# Fitting a minibinder to a Verrucomicrobiota phosphoesterase

The surface covered by this binder combines the exposed edge of a β-sheet, a neighboring helix rich in acidic residues, and several loops. It belongs to a phosphoesterase from Verrucomicrobiota, possibly one domain of a larger protein.

Target sequence: MSDPFRLGLISDTHNHFDPRLPSLLRSVDHILHAGDICQDAILVQLEQIAPVTAVLGNNDVGLPLRETEVVEFASKKFLIHHIVNPRVPSDAVRRRLTQVRPDVVVFGHSHQPFAAEVEDVFFINPGYAGRPRFNQPRSLAILELSGSGMRHEFLAL

Starting minibinder, 85 residues: MRRLRIKVEKDEDRNDYEIQYSYDDGDGGPEIIVSLRYPNPEYARARYLRLLELAESGEVPLTEKLARQLRIYAAFVAFVEREAA

Predicted complex (target, then binder):
């Protein structure tokens, strides 16, 4: 039996590379960063763990990335975009959803972990991965792809 | 070591590059296929050089994943440089 394809989902690191990330993400095949990275060094450190696809968040300046990325893993199409409201997407995001027809949308911004299917699209926000702050839970997510199935898990930081 | 296949193409319509890579997990299961897009070849080049330096210096262990990552970036950089020449 082959192992599932594992994705590390992380967002809103805001210039902080938590020292537990190499251990928590050790088994993933690819990392998706949903924005608000702030320093290129975060991406360099993540890429020592696994290949990284990242998008710009609203606080990112000067990084040579795009606001939206579309990638495919194990026959599932992923759209990554920082600011998404799954129930009421903006006009720009709605156009992307219609054009791309993704299976999964990975987003961030709200600092709130989220995972739900809305109109046949699985939306997931891995939560806030920046430095510890009062009353701000911290998390990342693992997404496992196997056959036609998909499983997610949130990990506390 | 798993067999790694890499294909790089320029996408004129999207003004970016597509990297498709595939490998098997060594137990006879289905081949893993990944399709990625890179709009900025200079960024990919910088990342390749940095990771290569870390691996050569011994600062990070040369794992199977790091070796695969370096080969993917090397193929991408070579393609972009060849196209620019």
């Amino acid at each position: 039996m082959s192992d599932p394809f594992r994705l590390g989902l992380i967002s809103d690191t805001h210039n902080h590379f938590d020292p537990r990330l190499p251990s928590l993400l050790r088994s993933v095949d690819h990392i998706l960063h949903a924005g608000d990275i702030c320093q290129d060094a975060i991406l360099v450190q993540l890429e020592q763990i696994a290949p990284v696809t990242a998008v710009l968040g609203n606080n990112d300046v000067g990084l040579p990335l795009r606001e939206t990325e579309v990638v495919e893993f194990a026959s599932k199409k992923f759209l990554i975009h920082h600011i998404v409201n799954p129930r009421v997407p903006s006009d720009a995001v709605r156009r992307r959803l219609t054009q791309v027809r993704p299976d999964v949308v990975v987003f961030g911004h709200s600092h709130q972990p989220f995972a739900a299917e809305v109109e046949d699209v699985f939306f997931i926000n891995p939560g806030y991965a920046g430095r510890p702050r009062f009353n701000q839970p911290r998390s990342l997510a693992i997404l496992e792809l196997s056959g036609s199935g998909m499983r997610h898990e949130f990990l506390a930081l | 070591m798993r067999r790694l296949r890499i294909k790089v193409e320029k996408d004129e319509d999207r003004n970016d590059y597509e990297i498709q890579y595939s490998y098997d997990d060594g137990d006879g299961g289905p081949e893993i296929i990944v399709s990625l897009r890179y709009p900025n070849p200079e960024y990919a080049r910088a990342r390749y050089l940095r990771l290569l330096e870390l691996a050569e210096s011994g600062e990070v262990p040369l794992t199977e994943k790091l070796a695969r990552q370096l080969r993917i970036y090397a193929a991408f950089v070579a393609f972009v440089e060849r196209e620019a020449a």

The binder lays its third strand along the target's sheet and brings two helices against the adjoining surface. All structures and effects here are computed, not measured, and come from comparing predicted interfaces. Each variant is built on the current lead, initially the starting design, and its substitutions carry forward only if it takes the lead.

## 1. Positions 23 and 43

Y to Q at position 23, with Y to H at position 43, is predicted to impair binding. Binder Y23 only grazes the target, but Y43 hydrogen-bonds to target D40 and rests against P64 and L65. The variant cannot be placed reliably, perhaps because histidine lacks tyrosine's reach.

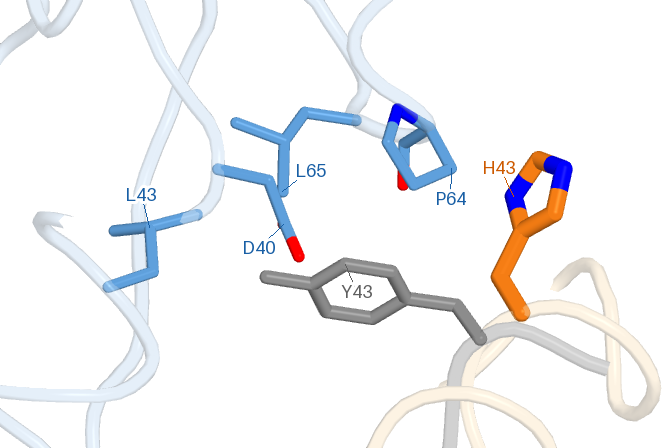
Y to H at position 43 near target D40, L43, P64 and L65, with the old side chain gray, the new one orange and target residues blue. Throughout, dashed lines are the polar contacts of just the one model drawn; the text counts only contacts that most of the models share.

## 2. Positions 33 and 37

Combining I to F at position 33 with R to E at position 37 gives a poorer predicted binder, with an uncertain placement. Both original residues make only faint contacts. Binder R37 lies near target E69 as well as R66, so the charge reversal may matter, as may the added bulk at 33.

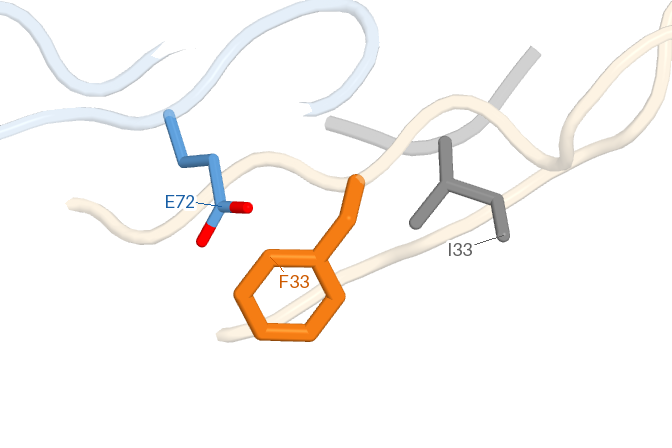
I to F at position 33 beside target E72.

## 3. Positions 29 and 35

G to E at position 29 and S to V at position 35 are predicted to boost binding greatly. Binder V35 keeps the backbone hydrogen bond to target E72 and adds packing against it, while E29 finds no consistent partner. Valine's preference for strands may help, though the two effects cannot be separated. This becomes the current lead.

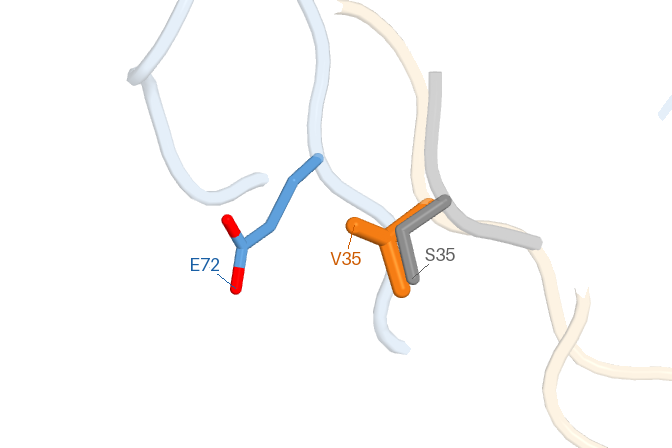
S to V at position 35 beside target E72.

## 4. Positions 16 and 36

D to S at position 16, plus L to M at position 36, is predicted to diminish binding sharply. In the lead, binder D16 forms a salt bridge with target R66, and L36 nestles against H30, V71 and F73. Serine removes the charge and methionine adds flexibility; either might explain why no dependable binding mode emerges.

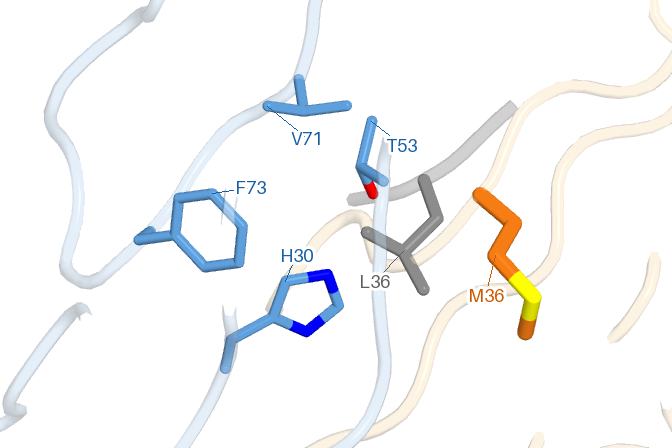
L to M at position 36, overlaid on the lead's pose, with target H30, T53, V71 and F73.

## 5. Position 36

L to V at position 36 is predicted to improve binding. The smaller side chain gives up target H30 and F73, keeping only V71. Fewer contacts hardly explain a gain, but a compact, β-branched residue may suit this strand better. V36 joins the current lead.

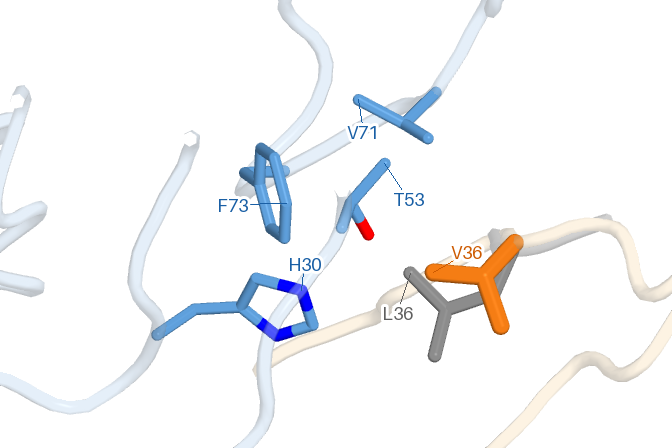
L to V at position 36 among target H30, T53, V71 and F73.

## 6. Positions 35 and 43

With V to H at position 35 and Y to Q at position 43, the design is a much poorer predicted binder. Its position on the target becomes unclear. The pair removes both the valine beside target E72 and the ring against P64 and L65, and polar replacements may pack less well.

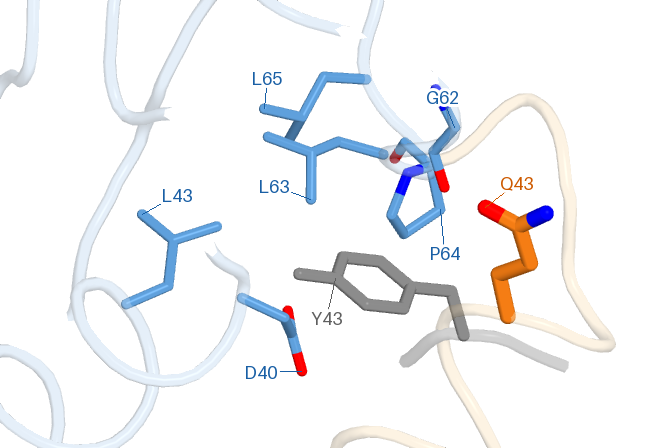
Y to Q at position 43 near target D40, L43, P64 and L65.

## 7. Positions 33 and 34

I to L at position 33 and V to S at position 34 are predicted to impair binding severely, leaving no trustworthy pose. In the lead, binder I33 makes a backbone hydrogen bond with target A74, and V34 sits against F5 and F73. Serine is a plausible culprit, since it offers those rings little nonpolar surface.

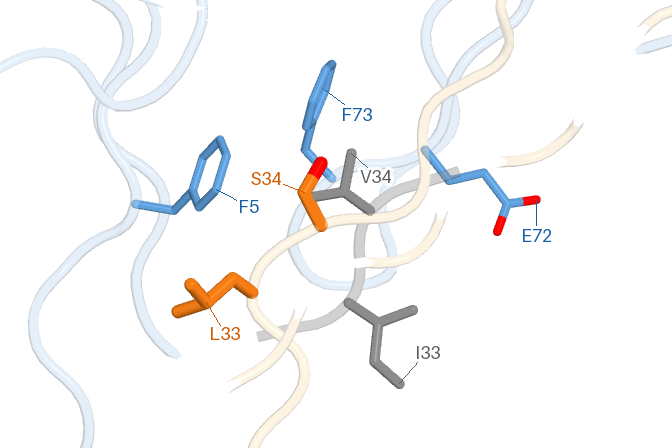
I to L at position 33 and V to S at position 34, with target F5, E72 and F73.

## 8. Position 37

R to K at position 37 is predicted to diminish binding greatly. Binder R37 brushes target R66, E69 and V70; lysine keeps the charge and still brushes the first two. Such small contact changes do not account for the drop.

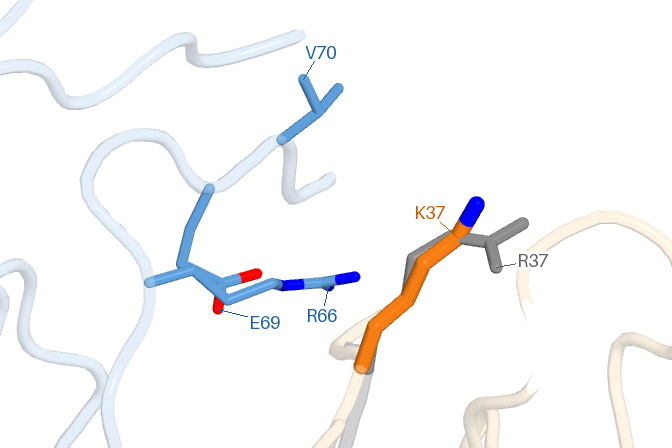
R to K at position 37 near target R66, E69 and V70.

## 9. Positions 35 and 47

V to F at position 35, alongside R to K at position 47, makes a far poorer predicted binder. Yet F35 retains the contacts with target E72, and K47 retains the salt bridge to target E47. Binder Y43 loses touch with target L65, and binder R14 approaches the like-charged R66, so the cost may be indirect.

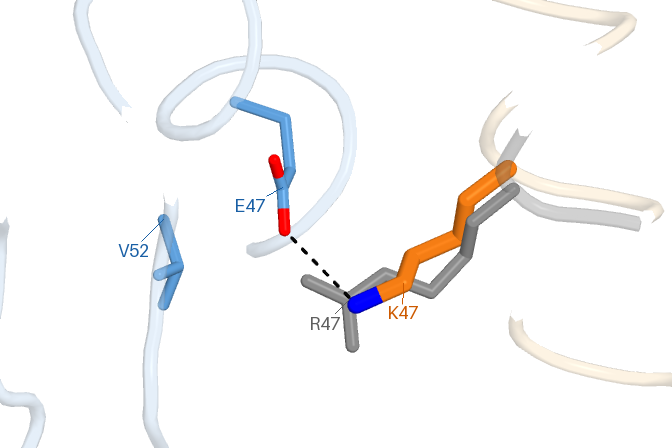
R to K at position 47 with target E47 and V52.

## 10. Positions 25 and 39

D to R at position 25 and P to A at position 39 are predicted to improve binding substantially. Binder D25 only skims target S2, whereas R25 hydrogen-bonds to the backbone of D3, and its positive charge may suit that acidic neighbor. A39 touches target R66 as proline did, and binder K65 gains a bond to the backbone of target I49. Either substitution could be responsible, and both enter the current lead.

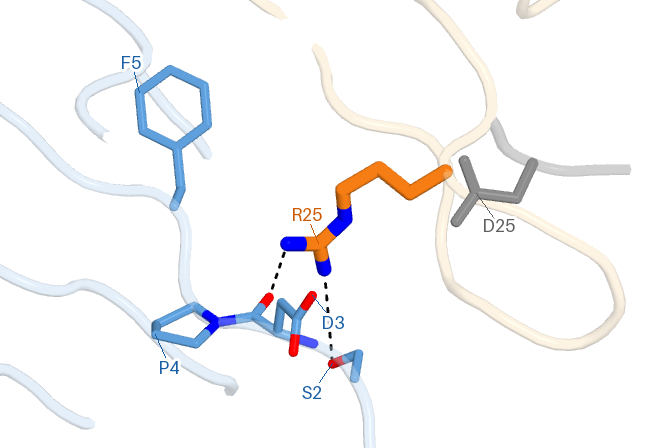
D to R at position 25 beside target S2, D3, P4 and F5.

## 11. Positions 43 and 47

Y to M at position 43 with R to K at position 47 is predicted to impair binding heavily. The model settles on no convincing arrangement. Methionine cannot reproduce tyrosine's hydroxyl bond to target D40, and lysine offers target E47 fewer hydrogen-bonding options than arginine.

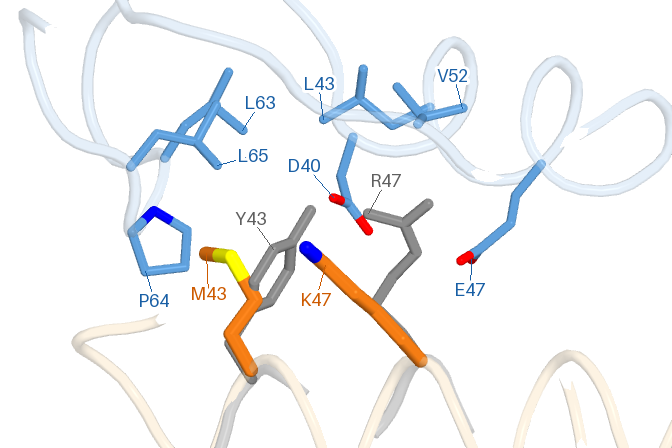
Y to M at position 43 and R to K at position 47, overlaid on the lead's pose, near target D40, E47, P64 and L65.

## 12. Position 33

I to H at position 33 leaves predicted binding about the same. The bond to target A74 survives, as it uses only backbone atoms, although binder V34 loses contact with target F5. The lead keeps isoleucine.

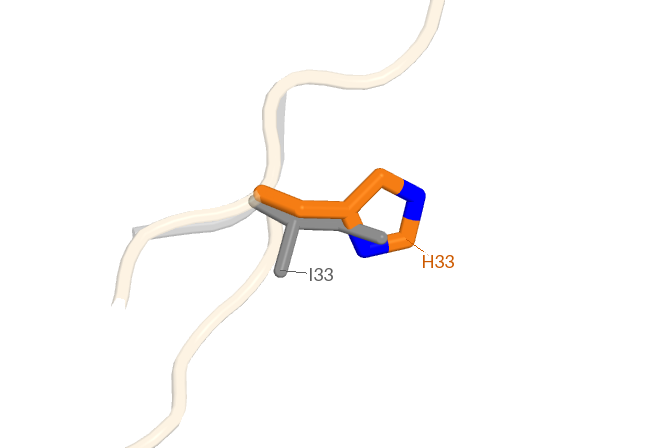
I to H at position 33, with no target residue close enough to draw.

## 13. Positions 13 and 72

D to E at position 13 and I to V at position 72 make little difference to predicted binding. Neither binder position engages the target consistently, before or after. Binder V34 again slips away from target F5 without evident cost.

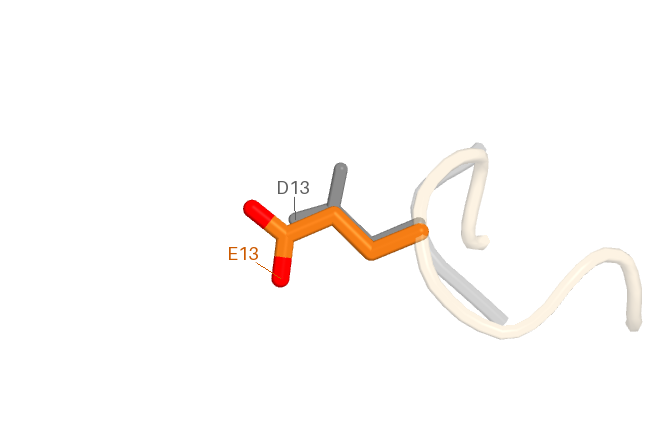
D to E at position 13, with no target residue nearby.

## 14. Positions 35 and 65

V to L at position 35, paired with K to Y at position 65, is predicted to diminish binding steeply, and the docking becomes uncertain. In the lead, binder K65 hydrogen-bonds to the backbones of target R26, V28 and I49. Tyrosine's single hydroxyl is unlikely to replace that network, and leucine also gives up β-branching at 35.

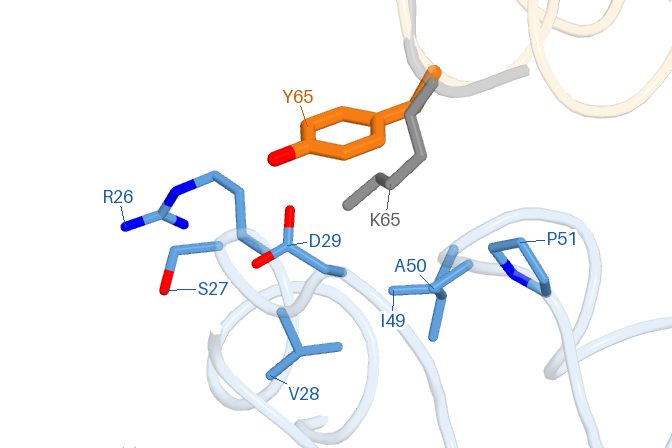
K to Y at position 65, overlaid on the lead's pose, with target R26, V28, I49, A50 and P51.

## 15. Positions 14 and 31

R to W at position 14 and E to T at position 31 leave predicted binding essentially unchanged. Neither original residue has a lasting target contact. W14 now reaches target Q99, and binder R25 gains a salt bridge to target D29, but these additions bring no net benefit.

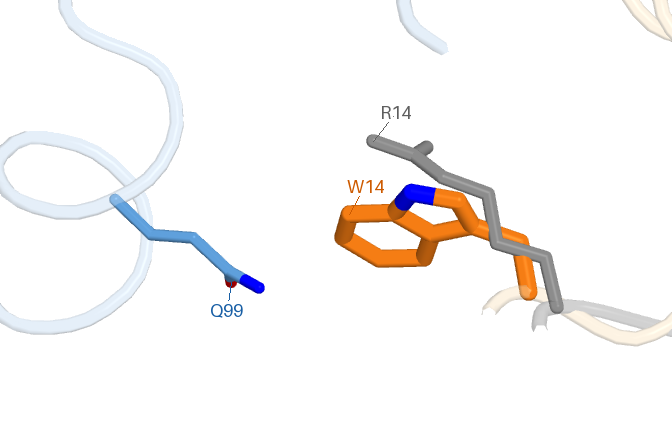
R to W at position 14 beside target Q99.

## 16. Positions 25 and 43

R to A at position 25 and Y to L at position 43 yield a much poorer predicted binder. A25 still bonds to target D3 through its backbone, but L43 holds none of tyrosine's contacts. The binder shifts, and its D16 loses the salt bridge to target R66, consistent with Y43 serving as an anchor.

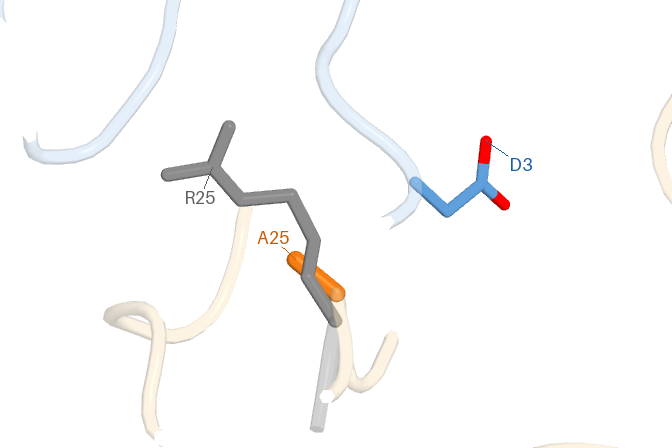
R to A at position 25 beside target D3, with the earlier binder overlaid on the new pose.

## 17. Positions 21 and 47

Y to L at position 21, with R to I at position 47, is predicted to impair binding greatly. No reliable complex results. Binder Y21 merely grazes target H30, so the likelier cause is that isoleucine cannot form arginine's salt bridge with target E47.

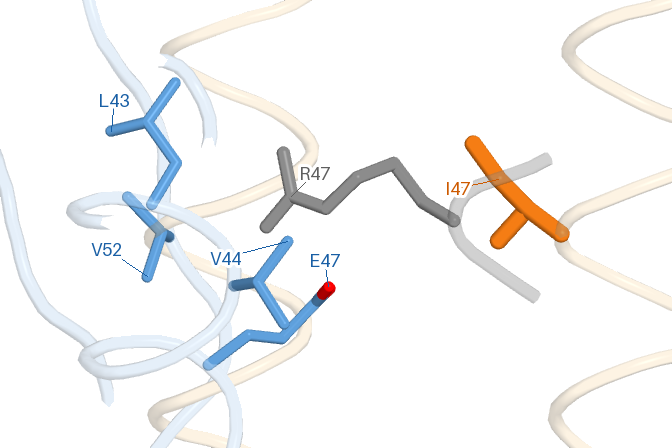
R to I at position 47, overlaid on the lead's pose, near target L43, V44, E47 and V52.

## 18. Position 10

K to R at position 10 has no clear effect on predicted binding. The charge is conserved, and neither side chain makes a persistent target contact.

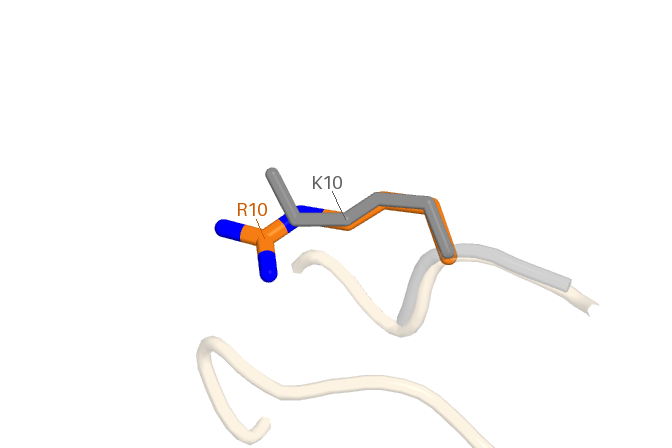
K to R at position 10, with no target residue nearby.

## What this target wants

The best design is variant 10, a far better predicted binder than the start, with a confidently modelled interface. It carries R25, E29, V35, V36 and A39.

Final sequence: MRRLRIKVEKDEDRNDYEIQYSYDRGDGEPEIIVVVRYANPEYARARYLRLLELAESGEVPLTEKLARQLRIYAAFVAFVEREAA

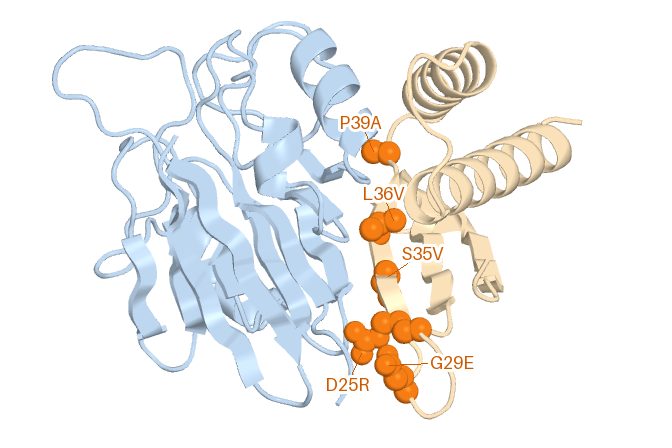
The final complex, with the target pale blue, the binder pale orange and substituted side chains as orange spheres.

The predictions favor a binder strand that pairs with target E72 and A74 through its backbone, with valines at 34, 35 and 36 meeting F73, E72 and V71 respectively. Around it, they favor binder Y43 against target D40, P64 and L65, R47 opposite target E47, D16 opposite target R66, and K65 donating hydrogen bonds to the target's backbone. R25 and A39 are favored as a pair.

They argue against replacing Y43 or R47, putting bulky residues at 35, or making 34 polar, although each of these changes came with a second substitution. The single-substitution evidence is firmer: valine is preferred to leucine at 36, and arginine strongly to lysine at 37. Peripheral changes at 10, 13, 14, 31 and 72 offer little predicted gain.